Designing a nanobody against a Nitrospinota DUF3303 protein

The target was a DUF3303 domain-containing protein from unclassified Nitrospinota.

Target sequence, possibly a single domain: MLFYAEFEMLPGIQYETVNSKILSWEREMESKPSNFKILGKYGFYGARKGFFLIETDDTDSFYACIKHFRDVYLWNLKPIHPLTDFIKIKRGKHQ

Starting nanobody, numbered sequentially along the chain: QVQLQESGGGLVQAGGSLRLSCAASGTSDGILSRGWYRQAPGKEREFVAAIFDDGDTNYADSVKGRFTISRDNAKNTVYLQMNSLKPEDTAVYYCAVVLRVDGPLRTKIYWGQGTQVTVSS

Co-folded model of the target and the binder:
């Protein structure tokens, strides 16, 4: 399952702190088997906002990620799907 | 409607103590964290301390060992015990609450009006 995980940095949080949080999370994910991947990490220019693109079916790892960043981020999480999956389904039906 | 009311600010000599309180009304459900921020004149608002829904706490390095955050869930209130106060602690202190709000998993921060803390040398 794919998630658009939009975040806003909490007031006064330094970018160095956020970078350290991201590195420690990636280190934690390397140390255990998990069906959790951050496919991309993006920031908006001129804003203290961005998003992670997350792929996972592991509910525990997903909630652990949200909890890991609770001291630096406000979250707006949305489940998403590729638009090409609808196109493929339609083409496969005709082929 | 979420409302936050701070109290306990004032003027104190260096080395002294103050206890800030923040009572929340309009919600007691879905609170993920309660905390304190501060803003000195001409500076950006900075994090001071937080207590999360699981009881874990976090402190800015500048206040560790001097400040203690605590809560009373029955009174829907968070406290900040400030000991060994220094002139650089002078600021407006803001209570903050992070809530889960409607829709996909979304969190939002709400602020009190602030209480002045002034530490004289």
């Amino acid at each position: 399952m794919l998630f658009y995980a939009e975040f806003e940095m909490l007031p006064g949080i330094q970018y160095e702190t956020v970078n350290s949080k991201i590195l420690s999370w990636e280190r934690e994910m390397e140390s255990k088997p998990s069906n959790f991947k951050i496919l991309g990490k993006y920031g908006f220019y001129g804003a203290r906002k961005g998003f992670f693109l997350i792929e996972t079916d592991d509910t525990d790892s997903f909630y652990a990620c949200i909890k890991h960043f609770r001291d630096v981020y406000l979250w707006n999480l949305k489940p998403i799907h590729p638009l090409t999956d609808f196109i493929k389904i339609k083409r496969g039906k005709h082929q | 409607q979420v409302q936050l009311q701070e109290s306990g600010g004032g003027l104190v000599q260096a080395g002294g103590s103050l206890r800030l309180s923040c009572a929340a009304s309009g919600t007691s459900d879905g609170i993920l964290s309660r905390g304190w921020y501060r803003q000195a004149p001409g500076k950006e608002r900075e994090f001071v301390a937080a207590i999360f829904d699981d009881g874990d706490t976090n402190y800015a390095d500048s206040v560790k060992g001097r400040f203690t955050i605590s809560r009373d869930n029955a009174k829907n209130t968070v406290y900040l015990q400030m000991n060994s106060l220094k002139p650089e602690d002078t600021a407006v202190y803001y209570c903050a609450v992070v809530l889960r709000v409607d829709g996909p998993l979304r969190t939002k921060i709400y602020w009190g009006q602030g209480t002045q803390v002034t530490v004289s040398s």

All structures here were computer-generated, and the effects on binding were predicted from them rather than measured.

The first variant, with the nanobody replacements L105A and T107A, was predicted to bind much more weakly than the starting design. Both positions lie in the CDR3 loop, where L105 had made a backbone hydrogen bond with target L77 and rested against it, while T107 had bonded to the backbone of target W75. The variant could not be placed reliably on the target. Alanine can still form backbone bonds, so the lost side chains may have supported this pairing.

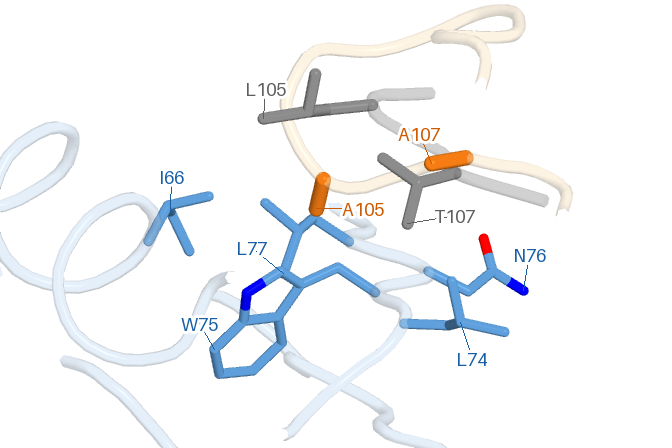
L105A and T107A are overlaid on the earlier pose near target L74 through L77, with old side chains gray, new ones orange and target residues blue. Dashes in these pictures mark polar contacts in a single prediction; the discussion ignores those that don't recur across predictions.

F52H and D53S, in the CDR2 loop, made a poorer predicted binder than the starting design. F52 had touched target R70 and D71, whereas H52 reached only R70. D53 had formed a salt bridge with target R70, and S53 found no lasting partner. Either loss could have mattered.

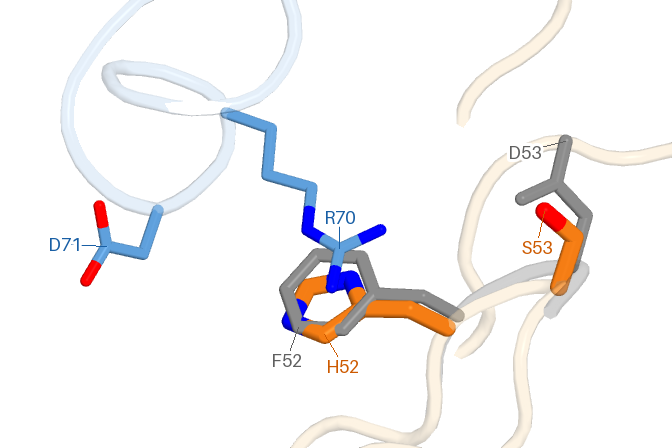
F52H and D53S are shown beside target R70 and D71.

V98I and T107Q, both in CDR3, were expected to enhance affinity over the start, and this variant became the working design. Like the valine before it, I98 lay against target L74. Q107 kept the hydrogen bonds to the backbone of target W75 and added packing against that residue. The larger side chains may have fitted this target strand more closely, although their contributions were not separated.

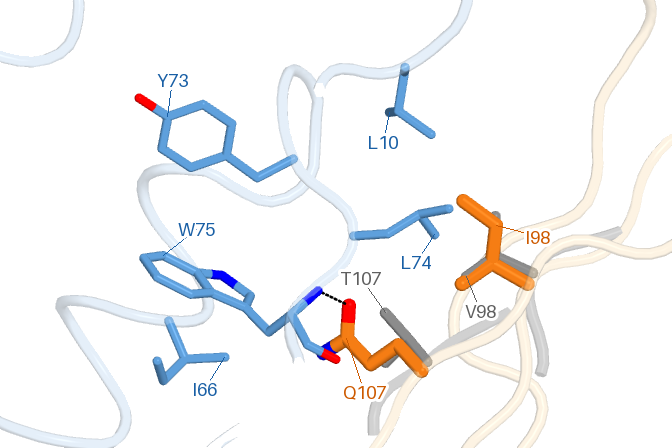
V98I and T107Q appear with target L10, I66, Y73, L74 and W75.

With F52L, N58M and L105Y, the nanobody was predicted to bind much more weakly than the working design. L52 still met target R70, M58 in CDR2 turned a glancing contact with target D71 into packing, and Y105 kept its hold on target L77 while reaching P79. These contacts did not explain the decline: touching more of the target was not enough.

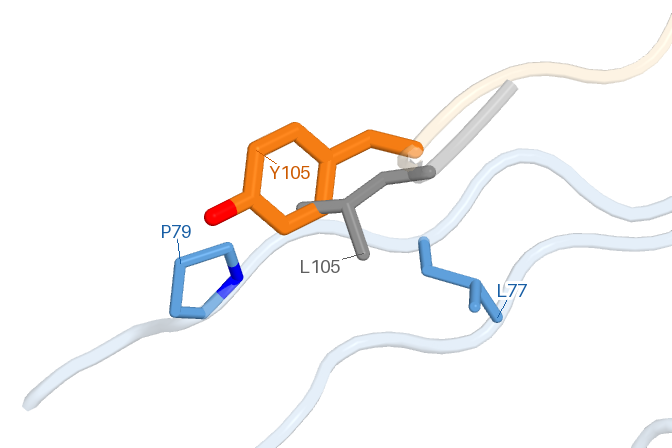
L105Y is shown with target L77 and P79.

Pairing F52K with Q107I gave a far poorer predicted binder, with no dependable placement on the target. Lysine brought a positive charge to a position that had faced positively charged target R70, which may have caused repulsion. Isoleucine, meanwhile, put a branched, nonpolar side chain where the flexible Q107 had lain along target W75.

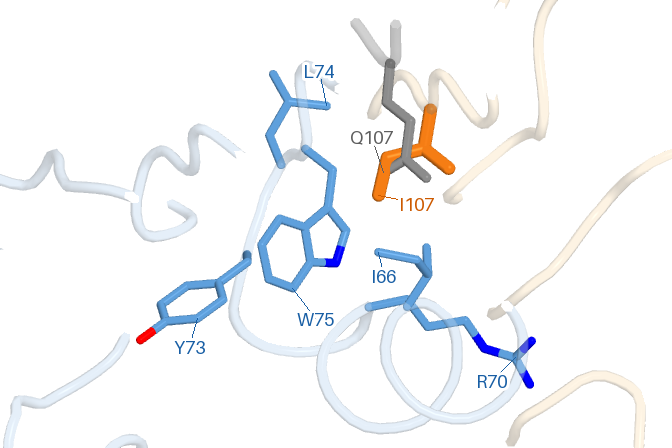
Q107I appears among target I66, R70, Y73, L74 and W75.

F52Y, P104G and Q107T left predicted binding about the same, so the working design stayed as it was. Tyrosine preserved the aromatic contact with target R70, and CDR3 position 104 had no steady partner as either proline or glycine. T107 gave up the packing on target W75 but kept the hydrogen bonds, suggesting that this packing was dispensable here.

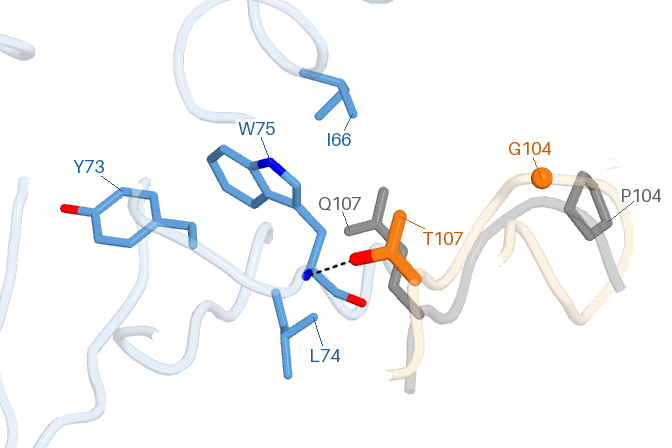
Q107T and P104G are shown with target I66, Y73, L74 and W75.

The combination of F52Y, L105P and Q107G was expected to reduce affinity sharply, and no convincing bound arrangement emerged. F52Y had just been tolerated, which pointed toward the CDR3 replacements. Proline lacks a backbone amide hydrogen and glycine loosens the chain, so either could have upset the pairing with target L77 and W75.

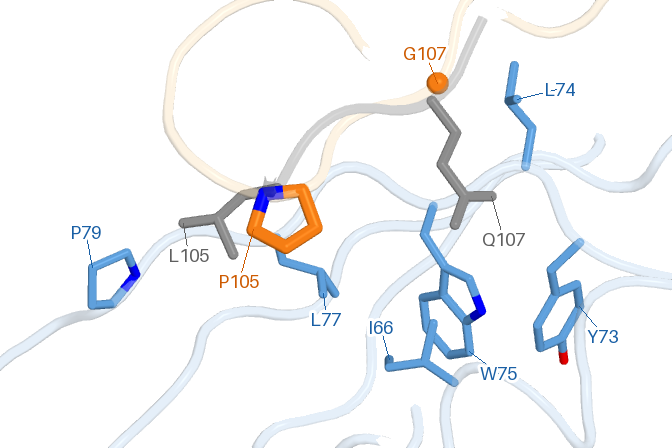
L105P and Q107G appear alongside target L74, W75, L77 and P79.

A variant carrying D54Q and D56Y in CDR2 was predicted to bind far more weakly. D54 had formed salt bridges with target K67 and R70, and D56 with R70. Their neutral successors only grazed the target, Q54 at K67 and Y56 at D71. Nanobody Q107 gained contact with target L74, but that apparently could not make up for the lost charge pairing.

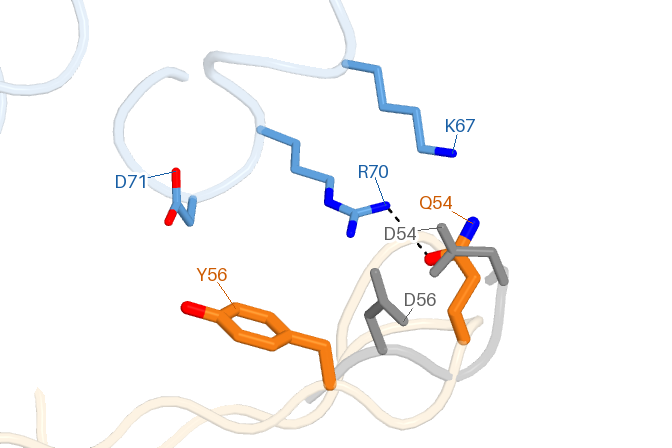
D54Q and D56Y are shown with target K67, R70 and D71.

Predicted affinity was essentially unchanged by I31T, N58I and I98V, which were not carried forward. Position 31, in CDR1, made no consistent contact before or after, position 58 still only brushed target D71, and V98 still sat against target L74. Either small branched side chain therefore seemed workable at 98.

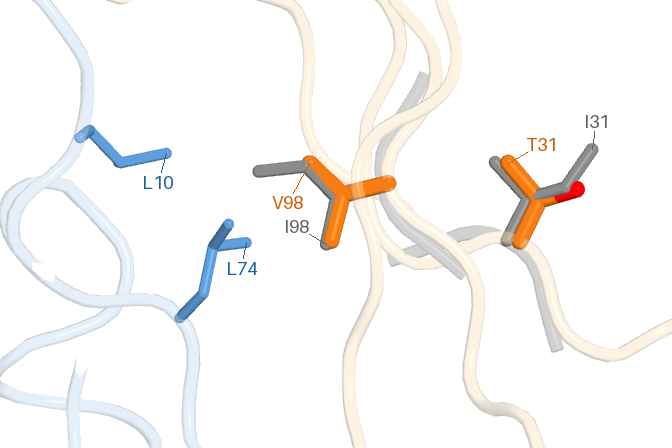
I98V and I31T are drawn with target L10 and L74.

F52E, L105Q and I109K produced a much poorer predicted binder. The original side chains had rested against target R70, L77 and L74, respectively, and the variant had no trustworthy pose. Putting polar or charged groups at CDR3 positions 105 and 109 probably suited the target's leucines badly, whatever attraction E52 might have offered its arginine.

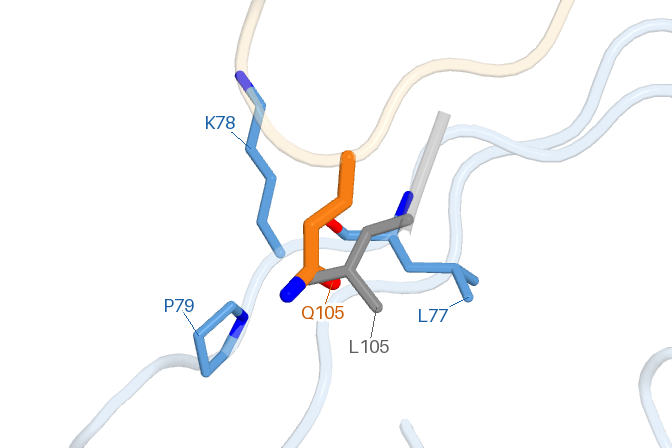
L105Q appears beside target L77, K78 and P79.

N58D, L105V and I109E were also expected to reduce affinity greatly. Without a reliable placement, only the old contacts offered clues. D58 put a negative charge near acidic target D71, V105 shortened the side chain that had met target L77, and E109 introduced a charge where isoleucine had covered target L74. Any of these could have contributed.

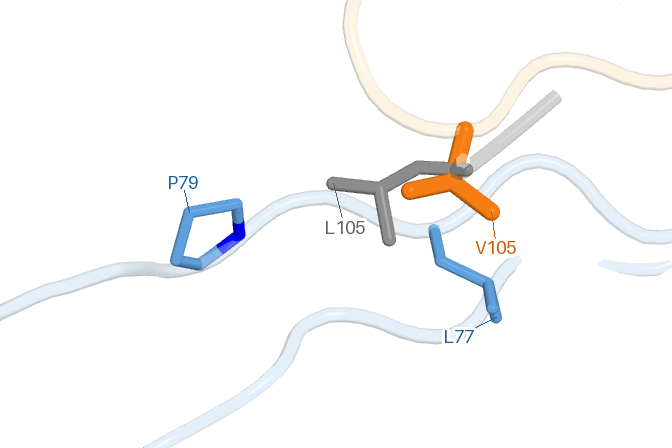
L105V is shown next to target L77 and P79.

The variant with F52G, D56N and L105F was predicted to bind much more weakly. G52 and N56 barely reached target R70, which lost both an aromatic neighbor and a salt bridge. F105 retained the backbone bond and packing with target L77, and nanobody N58 gained a hydrogen bond to target D71. The losses around the arginine were the most visible likely cause.

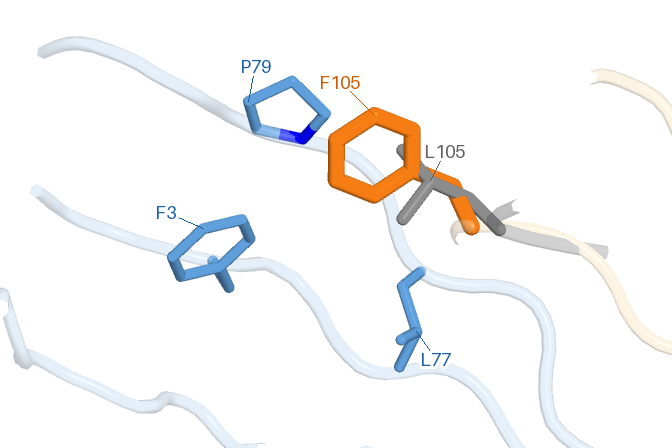
L105F is drawn with target F3, L77 and P79.

L105I together with I109T gave a poorer predicted binder. I105 preserved both kinds of contact with target L77, but the smaller, more polar T109 scarcely touched target L74. Although nanobody Q107 picked up contact with that leucine, the result suggested a need for hydrophobic bulk at 109. The altered branching at 105 may also have played a part.

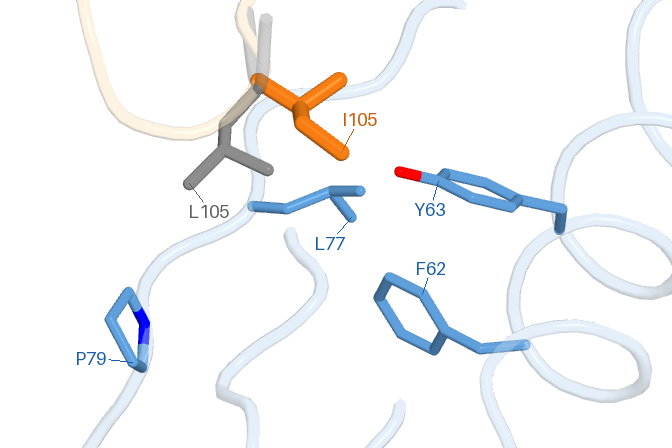
L105I appears with target F62, Y63, L77 and P79.

F52S and D54Y were expected to reduce affinity substantially, and the variant's position on the target was uncertain. Serine removed the ring that had leaned on target R70, while tyrosine removed the charge that had paired with target K67 and R70. A ring at 54 apparently could not stand in for these interactions.

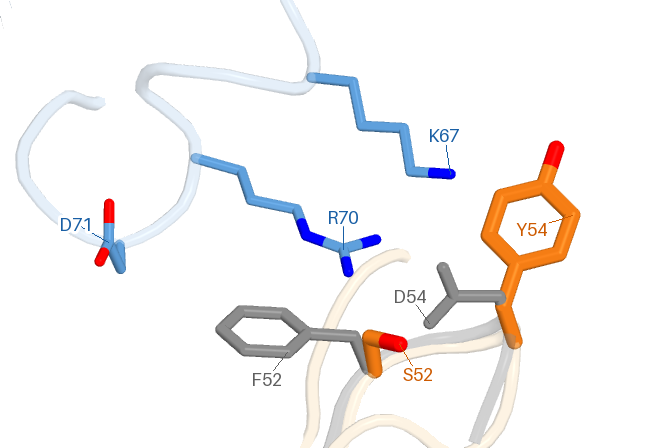
D54Y and F52S are overlaid on the earlier pose beside target K67, R70 and D71.

With F52Y, P104G and I109L, the nanobody was predicted to bind more tightly, and all three replacements entered the working design. Y52 stayed against target R70, and G104, like the proline, had no steady contact. L109 kept target L74 and also reached P11 in a target loop. That bridging was a plausible source of the gain, since F52Y and P104G had earlier brought no clear change, but that earlier variant also carried Q107T.

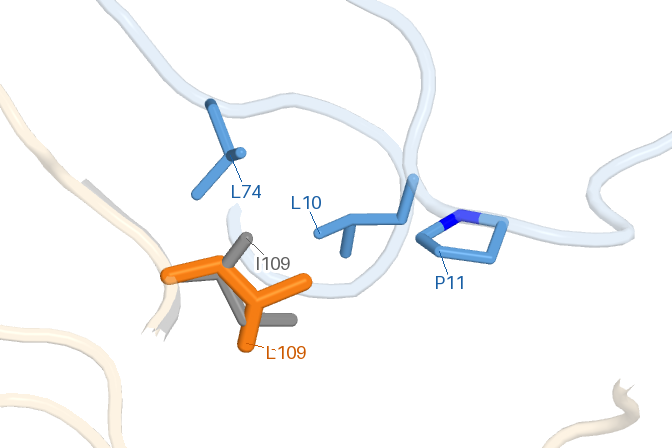
I109L is shown with target L10, P11 and L74.

Y52N, L105N and L109F made a far poorer predicted binder than this new working design. N52 still touched target R70, though without a ring. N105 kept the backbone bond to target L77 but lost the packing, while F109 added target L10 to its contacts with P11 and L74. The small polar residues may have cost more than the phenylalanine offered, or its ring may itself have fitted poorly.

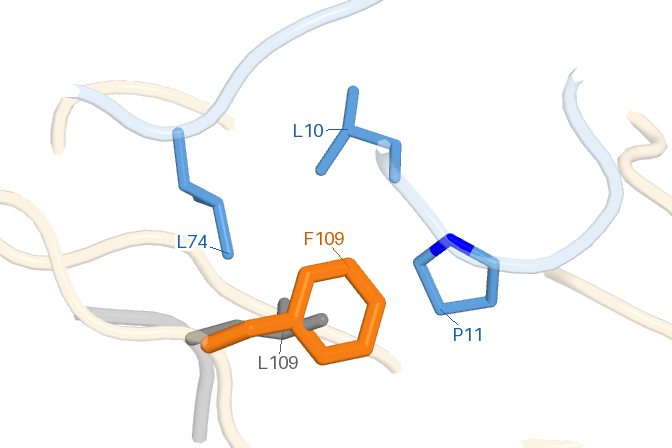
L109F appears beside target L10, P11 and L74.

After Y52T and L109I, the nanobody was predicted to bind much more weakly. T52 remained in contact with target R70, and I109 held target L74 but no longer reached P11. The result was consistent with benefits from both a broad ring at 52 and leucine's shape at 109, without showing which mattered more.

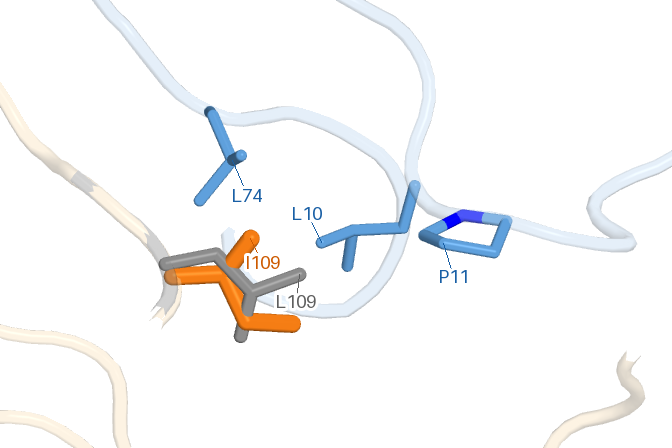
L109I is drawn with target L10, P11 and L74.

The best design overall carried F52Y, V98I, P104G, T107Q and I109L, and was predicted to bind much more tightly than the starting nanobody.

Final sequence: QVQLQESGGGLVQAGGSLRLSCAASGTSDGILSRGWYRQAPGKEREFVAAIYDDGDTNYADSVKGRFTISRDNAKNTVYLQMNSLKPEDTAVYYCAVILRVDGGLRQKLYWGQGTQVTVSS

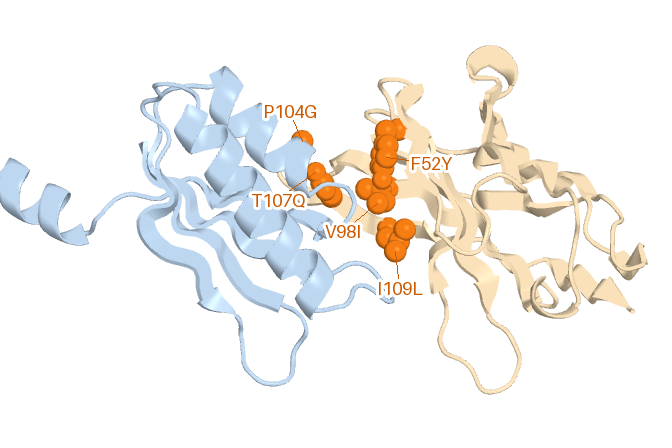
The final complex shows the target in pale blue and the nanobody in pale orange, with side chains that differ from the start as orange spheres.

Against this target, the predictions favored a CDR3 that paired backbone to backbone with a target strand, joining nanobody L105 to target L77 and nanobody Q107 to target W75, with R106 between them resting on target N76. Glutamine or threonine served at 107. Hydrophobic packing accompanied the pairing: isoleucine or valine at 98 met target L74, leucine at 109 spanned target L74 and P11, and the nanobody's framework residues Y37 and W111 also covered P11. In CDR2, the preference was for tyrosine or phenylalanine at 52 against target R70, with aspartates at 54 and 56 facing the positive patch of target K67 and R70.

The predictions argued against neutralizing those aspartates, using a nonaromatic residue at 52, putting polar or charged side chains at 109, or replacing L105, even with another hydrophobic residue. Because the replacements always came in groups, these preferences were patterns across variants rather than isolated effects.